Substitutions in a minibinder designed against N-formylglutamate deformylase

The target is N-formylglutamate deformylase from Alphaproteobacteria, possibly a single domain of it: MSIPHVGQYIPDAIVGNLMPVGTNVGDTDWYLDRLYDFADELGASVLKANYSRYVIDLNRAPDGKPLYPGSNNTELVPTSTFNEELLYKSGRNPTSDEILTRREAYWVPYHKCILDTINELRDRFGYCVLFDCHSIKSILPRFFEGKLSDFNLGTAEGESCDIELENLLAGALSKYSNYSLAVNGRFKGGYITRQYGNPREGVHAFQLELSTSTYMDEEPVFKWREDLADLVRPSLKHLMQVAISWTPK

The starting design is a 63-residue minibinder: GEYEFDIDLRDDDGRVRRARVRMRLYPGGYEFQLSVSDPSLSEQPQVIAAVKEAAAELRRALQ

Predicted complex (target, then binder):
Amino acid sequence: MSIPHVGQYIPDAIVGNLMPVGTNVGDTDWYLDRLYDFADELGASVLKANYSRYVIDLNRAPDGKPLYPGSNNTELVPTSTFNEELLYKSGRNPTSDEILTRREAYWVPYHKCILDTINELRDRFGYCVLFDCHSIKSILPRFFEGKLSDFNLGTAEGESCDIELENLLAGALSKYSNYSLAVNGRFKGGYITRQYGNPREGVHAFQLELSTSTYMDEEPVFKWREDLADLVRPSLKHLMQVAISWTPK
Amino acid sequence: GEYEFDIDLRDDDGRVRRARVRMRLYPGGYEFQLSVSDPSLSEQPQVIAAVKEAAAELRRALQ
Repeated sequence: MSIPHVGQYIPDAIVGNLMPVGTNVGDTDWYLDRLYDFADELGASVLKANYSRYVIDLNRAPDGKPLYPGSNNTELVPTSTFNEELLYKSGRNPTSDEILTRREAYWVPYHKCILDTINELRDRFGYCVLFDCHSIKSILPRFFEGKLSDFNLGTAEGESCDIELENLLAGALSKYSNYSLAVNGRFKGGYITRQYGNPREGVHAFQLELSTSTYMDEEPVFKWREDLADLVRPSLKHLMQVAISWTPK
Repeated sequence: GEYEFDIDLRDDDGRVRRARVRMRLYPGGYEFQLSVSDPSLSEQPQVIAAVKEAAAELRRALQ
């Protein structure tokens, strides 16, 4: 299980270059470590980032190549919020050398840990299941029209994992009719899902992009809601139980 | 384009019952929400297969 955007920490040297909106870390995948606090009890390995995605986006290619047409290297190190607000003070955007420094300090070790864990599990069991764990605001016009589905399961249109696993994961999420589910809808999987998902080589990856409205108050408060979290956790437990118990033929 | 229609699901007693689906299609994907009066219908193992079949039929109708 990878939680690359739950971290909130920004080094002091970087904070000094940020606009106030950047220091609030508003695009964090809030509370995912708290929401999935049952993962260790199920026997899942958990890797989470301590640094904010504003420092470096661990779910992007290390060369900064976009997943979408028209993007540039600033997506590896973001220079704007999800609301398209500038993150850096005028003239304070990170240089190419600063981007390289952040990549080597944060991106490389995170991805080495993922790869080493994948290799260990494949050596022991012949396969590995990788859960790329995310959340996002339910309304975000930069990325999608209207309100996002509650659950957004991404398998790179079936390329990142076995189809039986995809169907079982979708079934676990659809069990509670009060939540909406998209499978390869607006969110089909980011870099981690696409880079490591290779079912022919025994690596089965999937992404869940969870609407933050399912477990918290959104902007401007970003407040944990225990009542909402208690309602959605059964679905998330079922998802992880499927991921842990599934085996290839 | 959001679409709304009924699908048939088998309940715990073996009866075929109708469930309301709201659906949106994506290239290589789908989005849905079931609306059922009896929660046991959403728990049925055939839900994903039924939804995927409905999505395939909808794609053919839109060609």

The site comprises a target strand (S180 to V183), its flanking loops and a neighboring helix bearing N167, A170, G171, S174 and K175. The binder's third strand pairs with the target strand through backbone hydrogen bonds, while its helix rests against the target helix. All structures and binding effects described here are computed rather than measured. Each trial alters the parent sequence, meaning the best design so far, and is compared with it.

Trial 1. Y26L+S42T+K52R alters three separate contacts. Binder Y26 lies against target G185 and R186, S42 hydrogen-bonds to the backbone of K175 and touches S177, and K52 hydrogen-bonds to N167. Computed binding goes down sharply. No reliable pose emerges, so the loss cannot be traced to any one substitution.

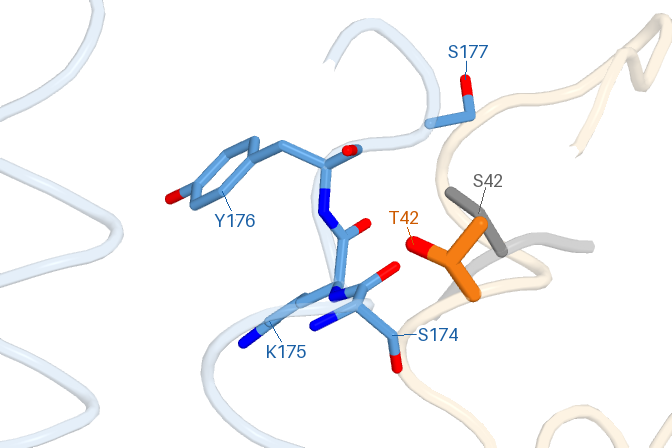
S42T beside target S174 to S177, with the variant laid onto the parent's pose and the old side chain gray, the new one orange and target residues blue. Throughout, dashed lines are the polar contacts of just the one model drawn; the text goes by what most predictions agree on, which may be fewer bonds.

Trial 2. V47Y enlarges a binder helix residue that only grazes target S174. The variant ranks worse. The tyrosine finds no lasting contact. Binder S42 shifts from target S177 toward G171, E43 leaves K175, and Q33 trades packing on S180 for a hydrogen bond to the S177 backbone. The bulky ring may disturb how the binder sits without adding anything itself.

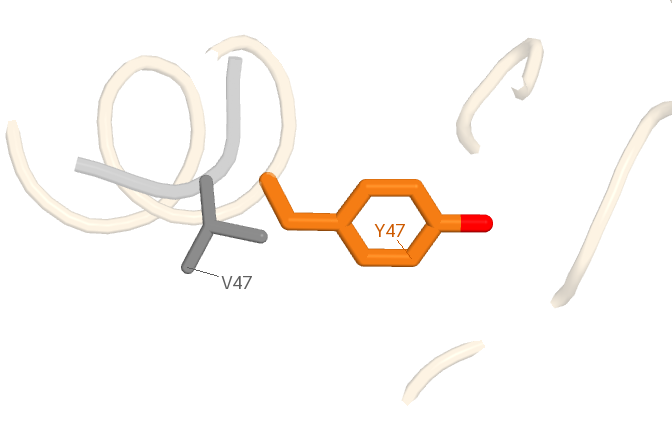
V47Y, with the old binder laid onto the new pose and no target residue near enough to draw.

Trial 3. G29N+E31K+F32Q changes the binder's pairing strand. G29 brushes target V183 and N184, E31 hydrogen-bonds to S149 and touches A182, and F32 packs against S174 and L181 while pairing with the L181 backbone. The set is computed to be strongly unfavorable, leaving no dependable pose. Added bulk, a reversed charge and a lost hydrophobic ring are all plausible causes.

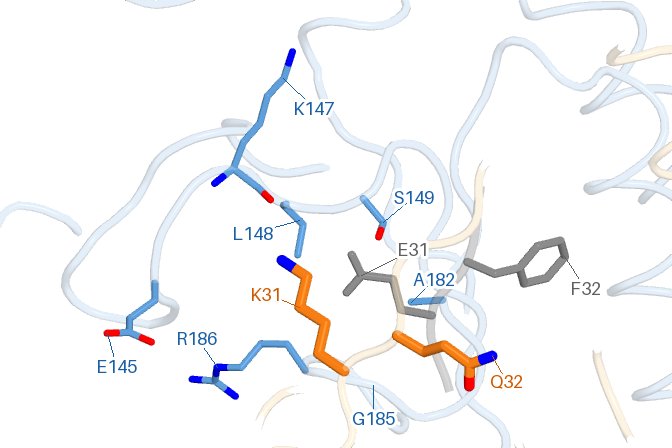
E31K and F32Q, with the variant laid onto the parent's pose, near target residues including S149, A182 and R186.

Trial 4. F32Y adds a single hydroxyl to the binder ring that sits against target S174 and L181. It is predicted to diminish binding greatly, and the binder cannot be placed with confidence. The ring may occupy a snug space with no room or hydrogen-bonding partner for a polar tip.

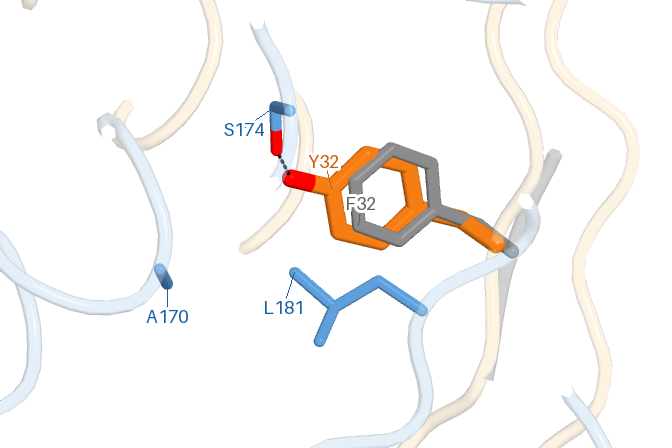
F32Y with target A170, S174 and L181.

Trial 5. F32Y+I48M+L62R combines that tyrosine with two substitutions in the binder helix, where I48 packs against target A170 and G171 and L62 has no regular target contact. This variant ranks far worse, again without a trustworthy pose. F32Y suffices for such a loss, so little is learned about the other two.

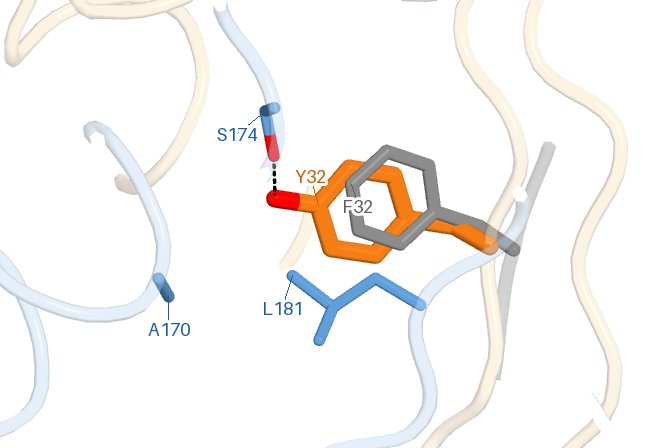
F32Y in the triple variant, beside target A170, S174 and L181.

Trial 6. Q33M replaces a binder strand glutamine that rests on target S180. Computed binding goes down. Methionine keeps the same contact, so packing does not explain the result. The polar amide may suit this serine-bearing stretch better than a nonpolar chain.

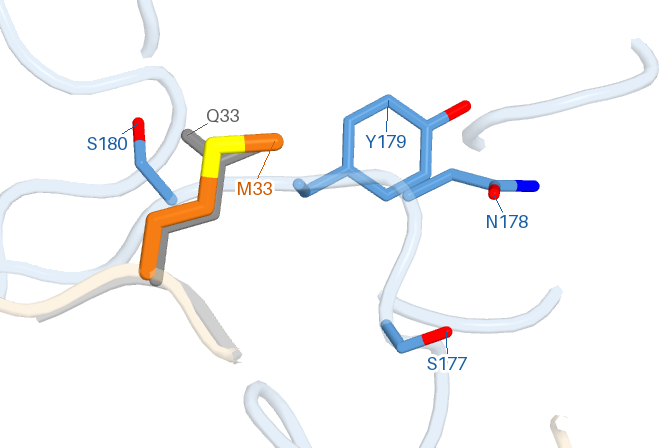
Q33M alongside target S177, N178, Y179 and S180.

Trial 7. In Y30F+I48M+A61R, binder Y30 packs and pairs with target V183, I48 lies on A170 and G171, and A61 has no stable target contact. The combination is computed to be highly unfavorable. Yet F30 retains the V183 contacts, M48 also reaches N167, and R61 stays clear of the target. Binder Q33 gains a hydrogen bond to the S177 backbone, K52 forms a salt bridge with target E166, and S42 shifts its packing from S177 to K175. These contacts leave the loss unexplained.

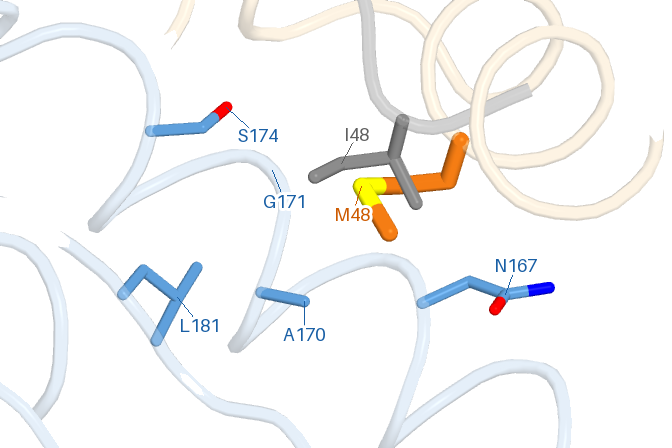
I48M among target N167, A170, G171, S174 and L181.

Trial 8. Y26Q+P27E+S42L replaces binder Y26, which lies on target G185 and R186, P27, whose backbone hydrogen-bonds to K188, and S42, which meets K175 and S177. Computed binding falls steeply, and no credible pose remains. Losing the ring, the proline's rigidity or the serine hydroxyl could each contribute.

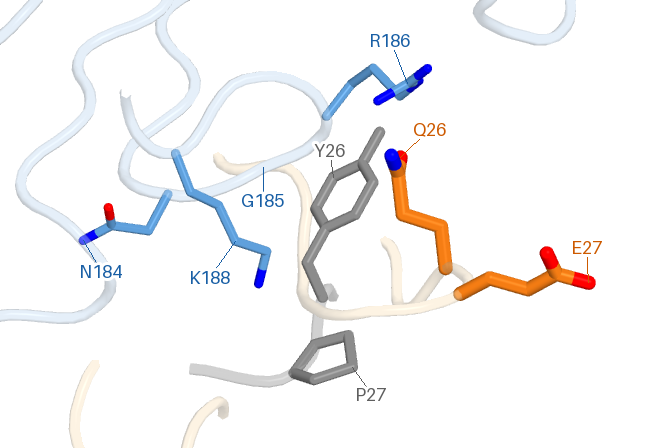
P27E and Y26Q near target N184, G185, R186 and K188, with the variant laid onto the parent's pose.

Trial 9. F32R puts a long, charged side chain where the binder's phenylalanine meets target S174 and L181. The variant ranks much worse and has no settled pose. Burying a charge against leucine is likely to be costly.

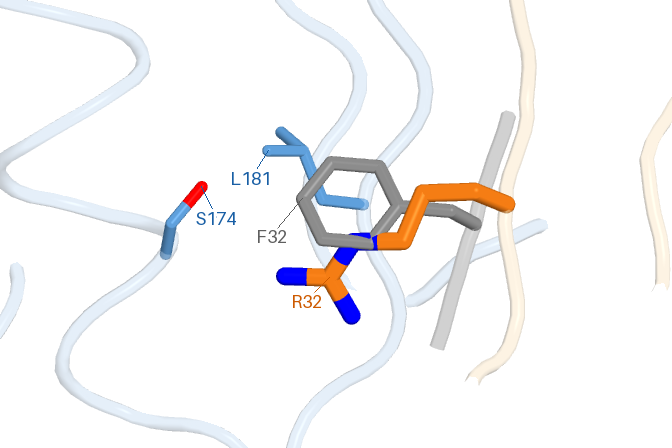
F32R with target S174 and L181.

Trial 10. F32T tests a small side chain at the same contact with target S174 and L181. It is predicted to diminish binding severely, with no reliable placement of the binder. Although threonine generally suits strands, it probably cannot fill the ring's space. Together with tyrosine and arginine, it suggests a need for both nonpolar character and the right shape.

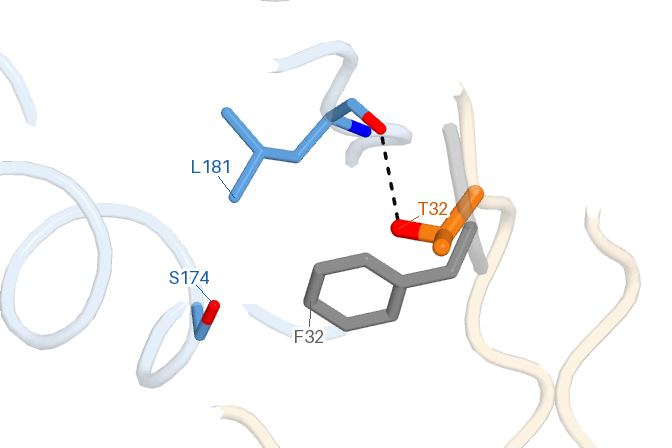
F32T next to target S174 and L181.

Trial 11. Y30F+E31S+D38N alters binder Y30, paired with target V183, E31, which contacts S149 and A182, and D38, a loop residue without a lasting target contact. Computed binding goes up, and this variant becomes the parent sequence. F30 keeps its contacts, S31 touches only A182, and N38 remains unengaged. Binder S42 leaves target S177, while the Q33 bond to the S177 backbone and the K52 salt bridge to E166 appear. Both also arose in trial 7, so they cannot alone explain the gain. Removing two acidic side chains may help, but no substitution is isolated.

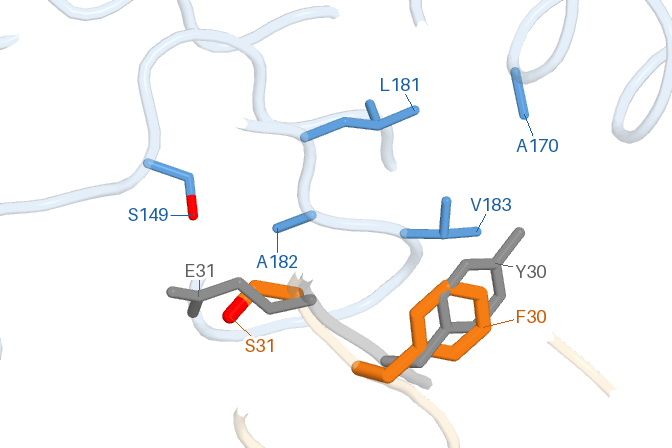
Y30F and E31S with target S149, A170, L181, A182 and V183.

Trial 12. D11G+P39L changes a residue in the binder's first strand and a loop proline, neither in regular contact with the target. The pair is predicted to boost binding and is carried forward. G11 makes no steady contact, but L39 packs against target S174 and K175 and forms a backbone hydrogen bond with K175. Binder N38 also bonds to the K175 backbone, S37 bonds to the S177 backbone, and Q44 settles on G171. In exchange, Y26 leaves target R186, and Q33 and S42 lose bonds to the N178 and K175 backbones, respectively. Replacing proline frees a backbone NH and may let the loop lie along the target, although a contribution from D11G cannot be excluded.

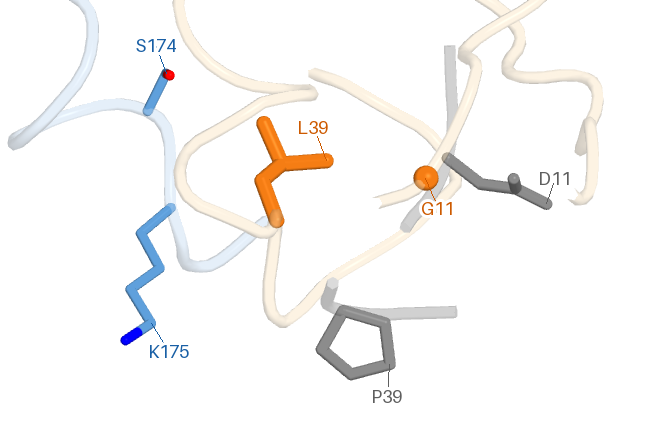
P39L and D11G, with the old binder laid onto the new pose and target S174 and K175 shown.

Trial 13. F32M+Q33F+L39E replaces binder F32, on target S174 and L181, Q33, which bonds to the S177 backbone and touches Y179 and S180, and L39, on S174 and K175. The result ranks far worse. M32 holds L181 but loses S174, and F33 keeps the packing without the hydrogen bond. E39 disengages, the neighboring S37 and N38 lose their hydrogen bonds, and binder I48 leaves target N167. The loop may need nonpolar packing to stay in place, though the three effects cannot be separated.

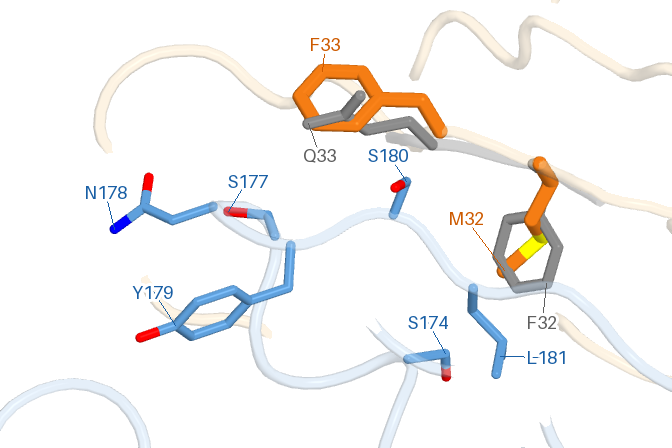
Q33F and F32M along target S174 and S177 to L181.

Trial 14. G29L adds a branched side chain to a binder strand position that just skims target V183 and N184. It is computed to be very unfavorable, and no convincing pose is found. As with asparagine in trial 3, a side chain here may crowd the target or prevent a backbone shape that glycine allows.

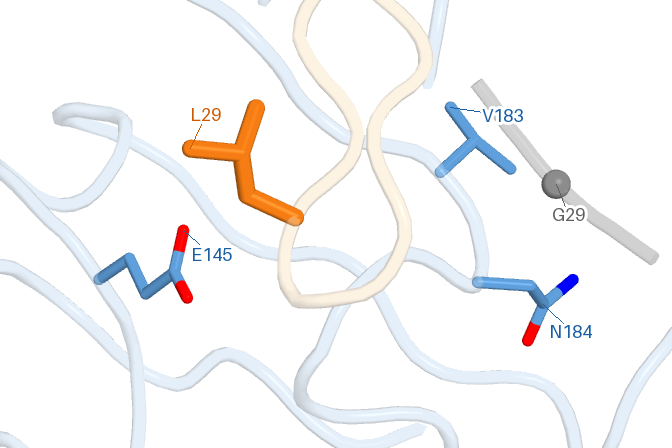
G29L near target E145, V183 and N184, with the variant laid onto the parent's pose.

Trial 15. F30D+F32A+L34E removes three hydrophobic side chains from the binder strand. F30 lies on target V183, F32 lies on S174 and L181, and L34 lightly touches S174 and S177. Computed binding drops heavily, and the pose becomes uncertain. Stripping this face and adding two charges probably undermines the interface, and perhaps the binder's fold.

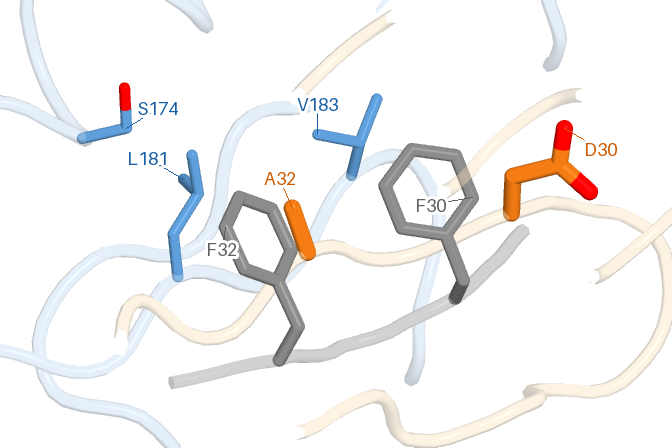
F30D and F32A beside target S174, L181 and V183, with the variant laid onto the parent's pose.

Trial 16. L41M exchanges a binder loop residue in faint contact with target H238. Computed binding is essentially unchanged, and the parent sequence keeps its leucine. Methionine makes the same marginal contact, suggesting that either hydrophobic side chain serves at this edge.

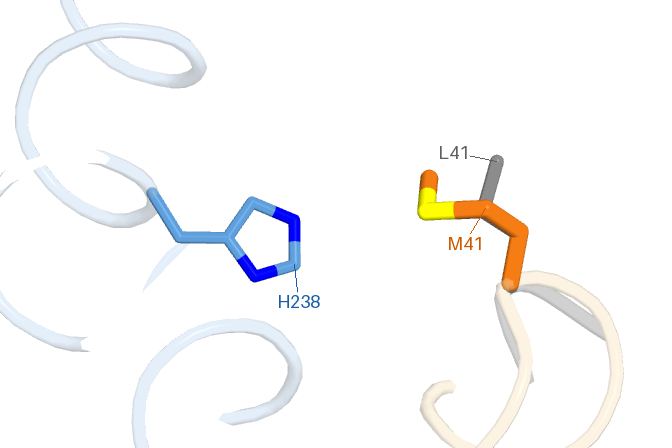
L41M with target H238.

Trial 17. Q44E turns an amide into a carboxylate at a binder helix position resting on target G171. The substitution is computed to be favorable and enters the parent sequence. E44 keeps G171 while packing against and hydrogen-bonding to target H238, and the binder's L39 backbone gains another bond to K175. The carboxylate is probably a stronger acceptor for the histidine than the amide is, particularly if the histidine is protonated.

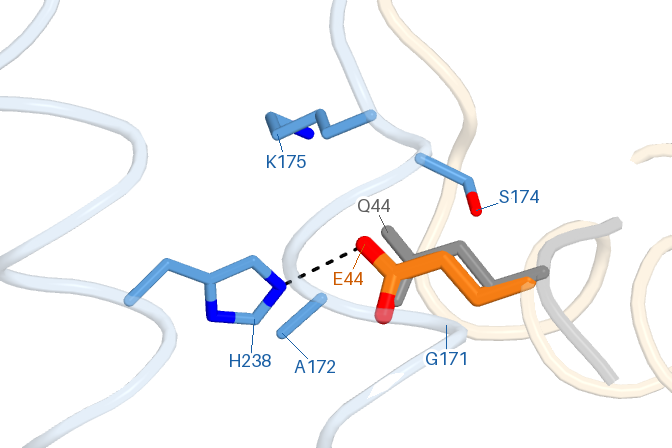
Q44E among target G171, A172, S174, K175 and H238.

Trial 18. F30M+L39Y+E44L alters binder F30, paired with target V183, L39, held against S174 and K175, and E44, which contacts G171 and H238. The set is predicted to diminish binding substantially and yields no secure pose. Leucine cannot reproduce the side-chain hydrogen bond to H238, and the other two may fit poorly, but their shares of the loss are unknown.

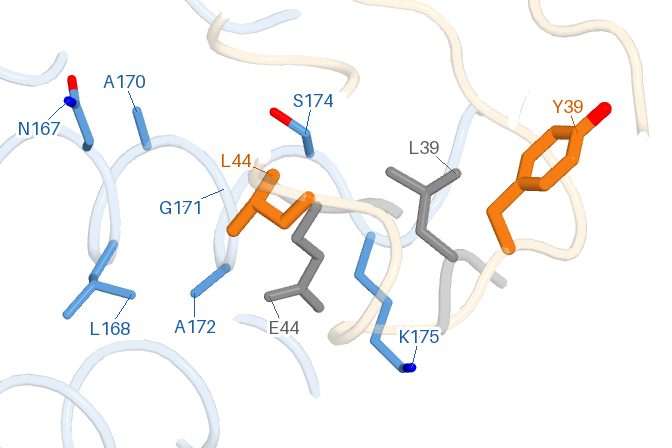
E44L and L39Y near target residues including G171, S174 and K175, with the variant laid onto the parent's pose.

The best design comes from trial 17 and carries D11G+Y30F+E31S+D38N+P39L+Q44E. It ranks far better than the starting design, and its interface is predicted with confidence.

Its sequence is: GEYEFDIDLRGDDGRVRRARVRMRLYPGGFSFQLSVSNLSLSEEPQVIAAVKEAAAELRRALQ

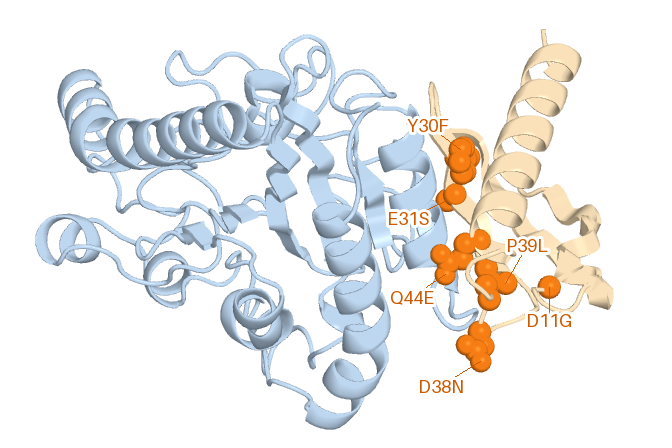
The final complex, with the target pale blue, the binder pale orange and side chains that differ from the start shown as orange spheres.

For this target, the predictions favor a binder strand paired with target L181 and V183. Binder position 32 prefers phenylalanine against S174 and L181, and every variant replacing it ranks far worse. The strand is best served by glycine at 29, an aromatic ring at 30 and glutamine at 33, whose amide reaches the target's S177 backbone. A small serine at 31 is compatible with target A182.

Beyond the strand, the predictions favor a binder loop at 37 to 39 that hydrogen-bonds to the target's K175 and S177 backbones, with leucine at 39, and a glutamate at 44 facing target H238. Binder I48 provides hydrophobic cover over target A170 and G171, K52 offers a positive charge to E166, and Y26 and P27 meet G185 and K188, though none of these four is tested alone. The changes to avoid, by these computations, are polar or smaller side chains at 32, bulk at 29 or 47, and nonpolar replacements at 33.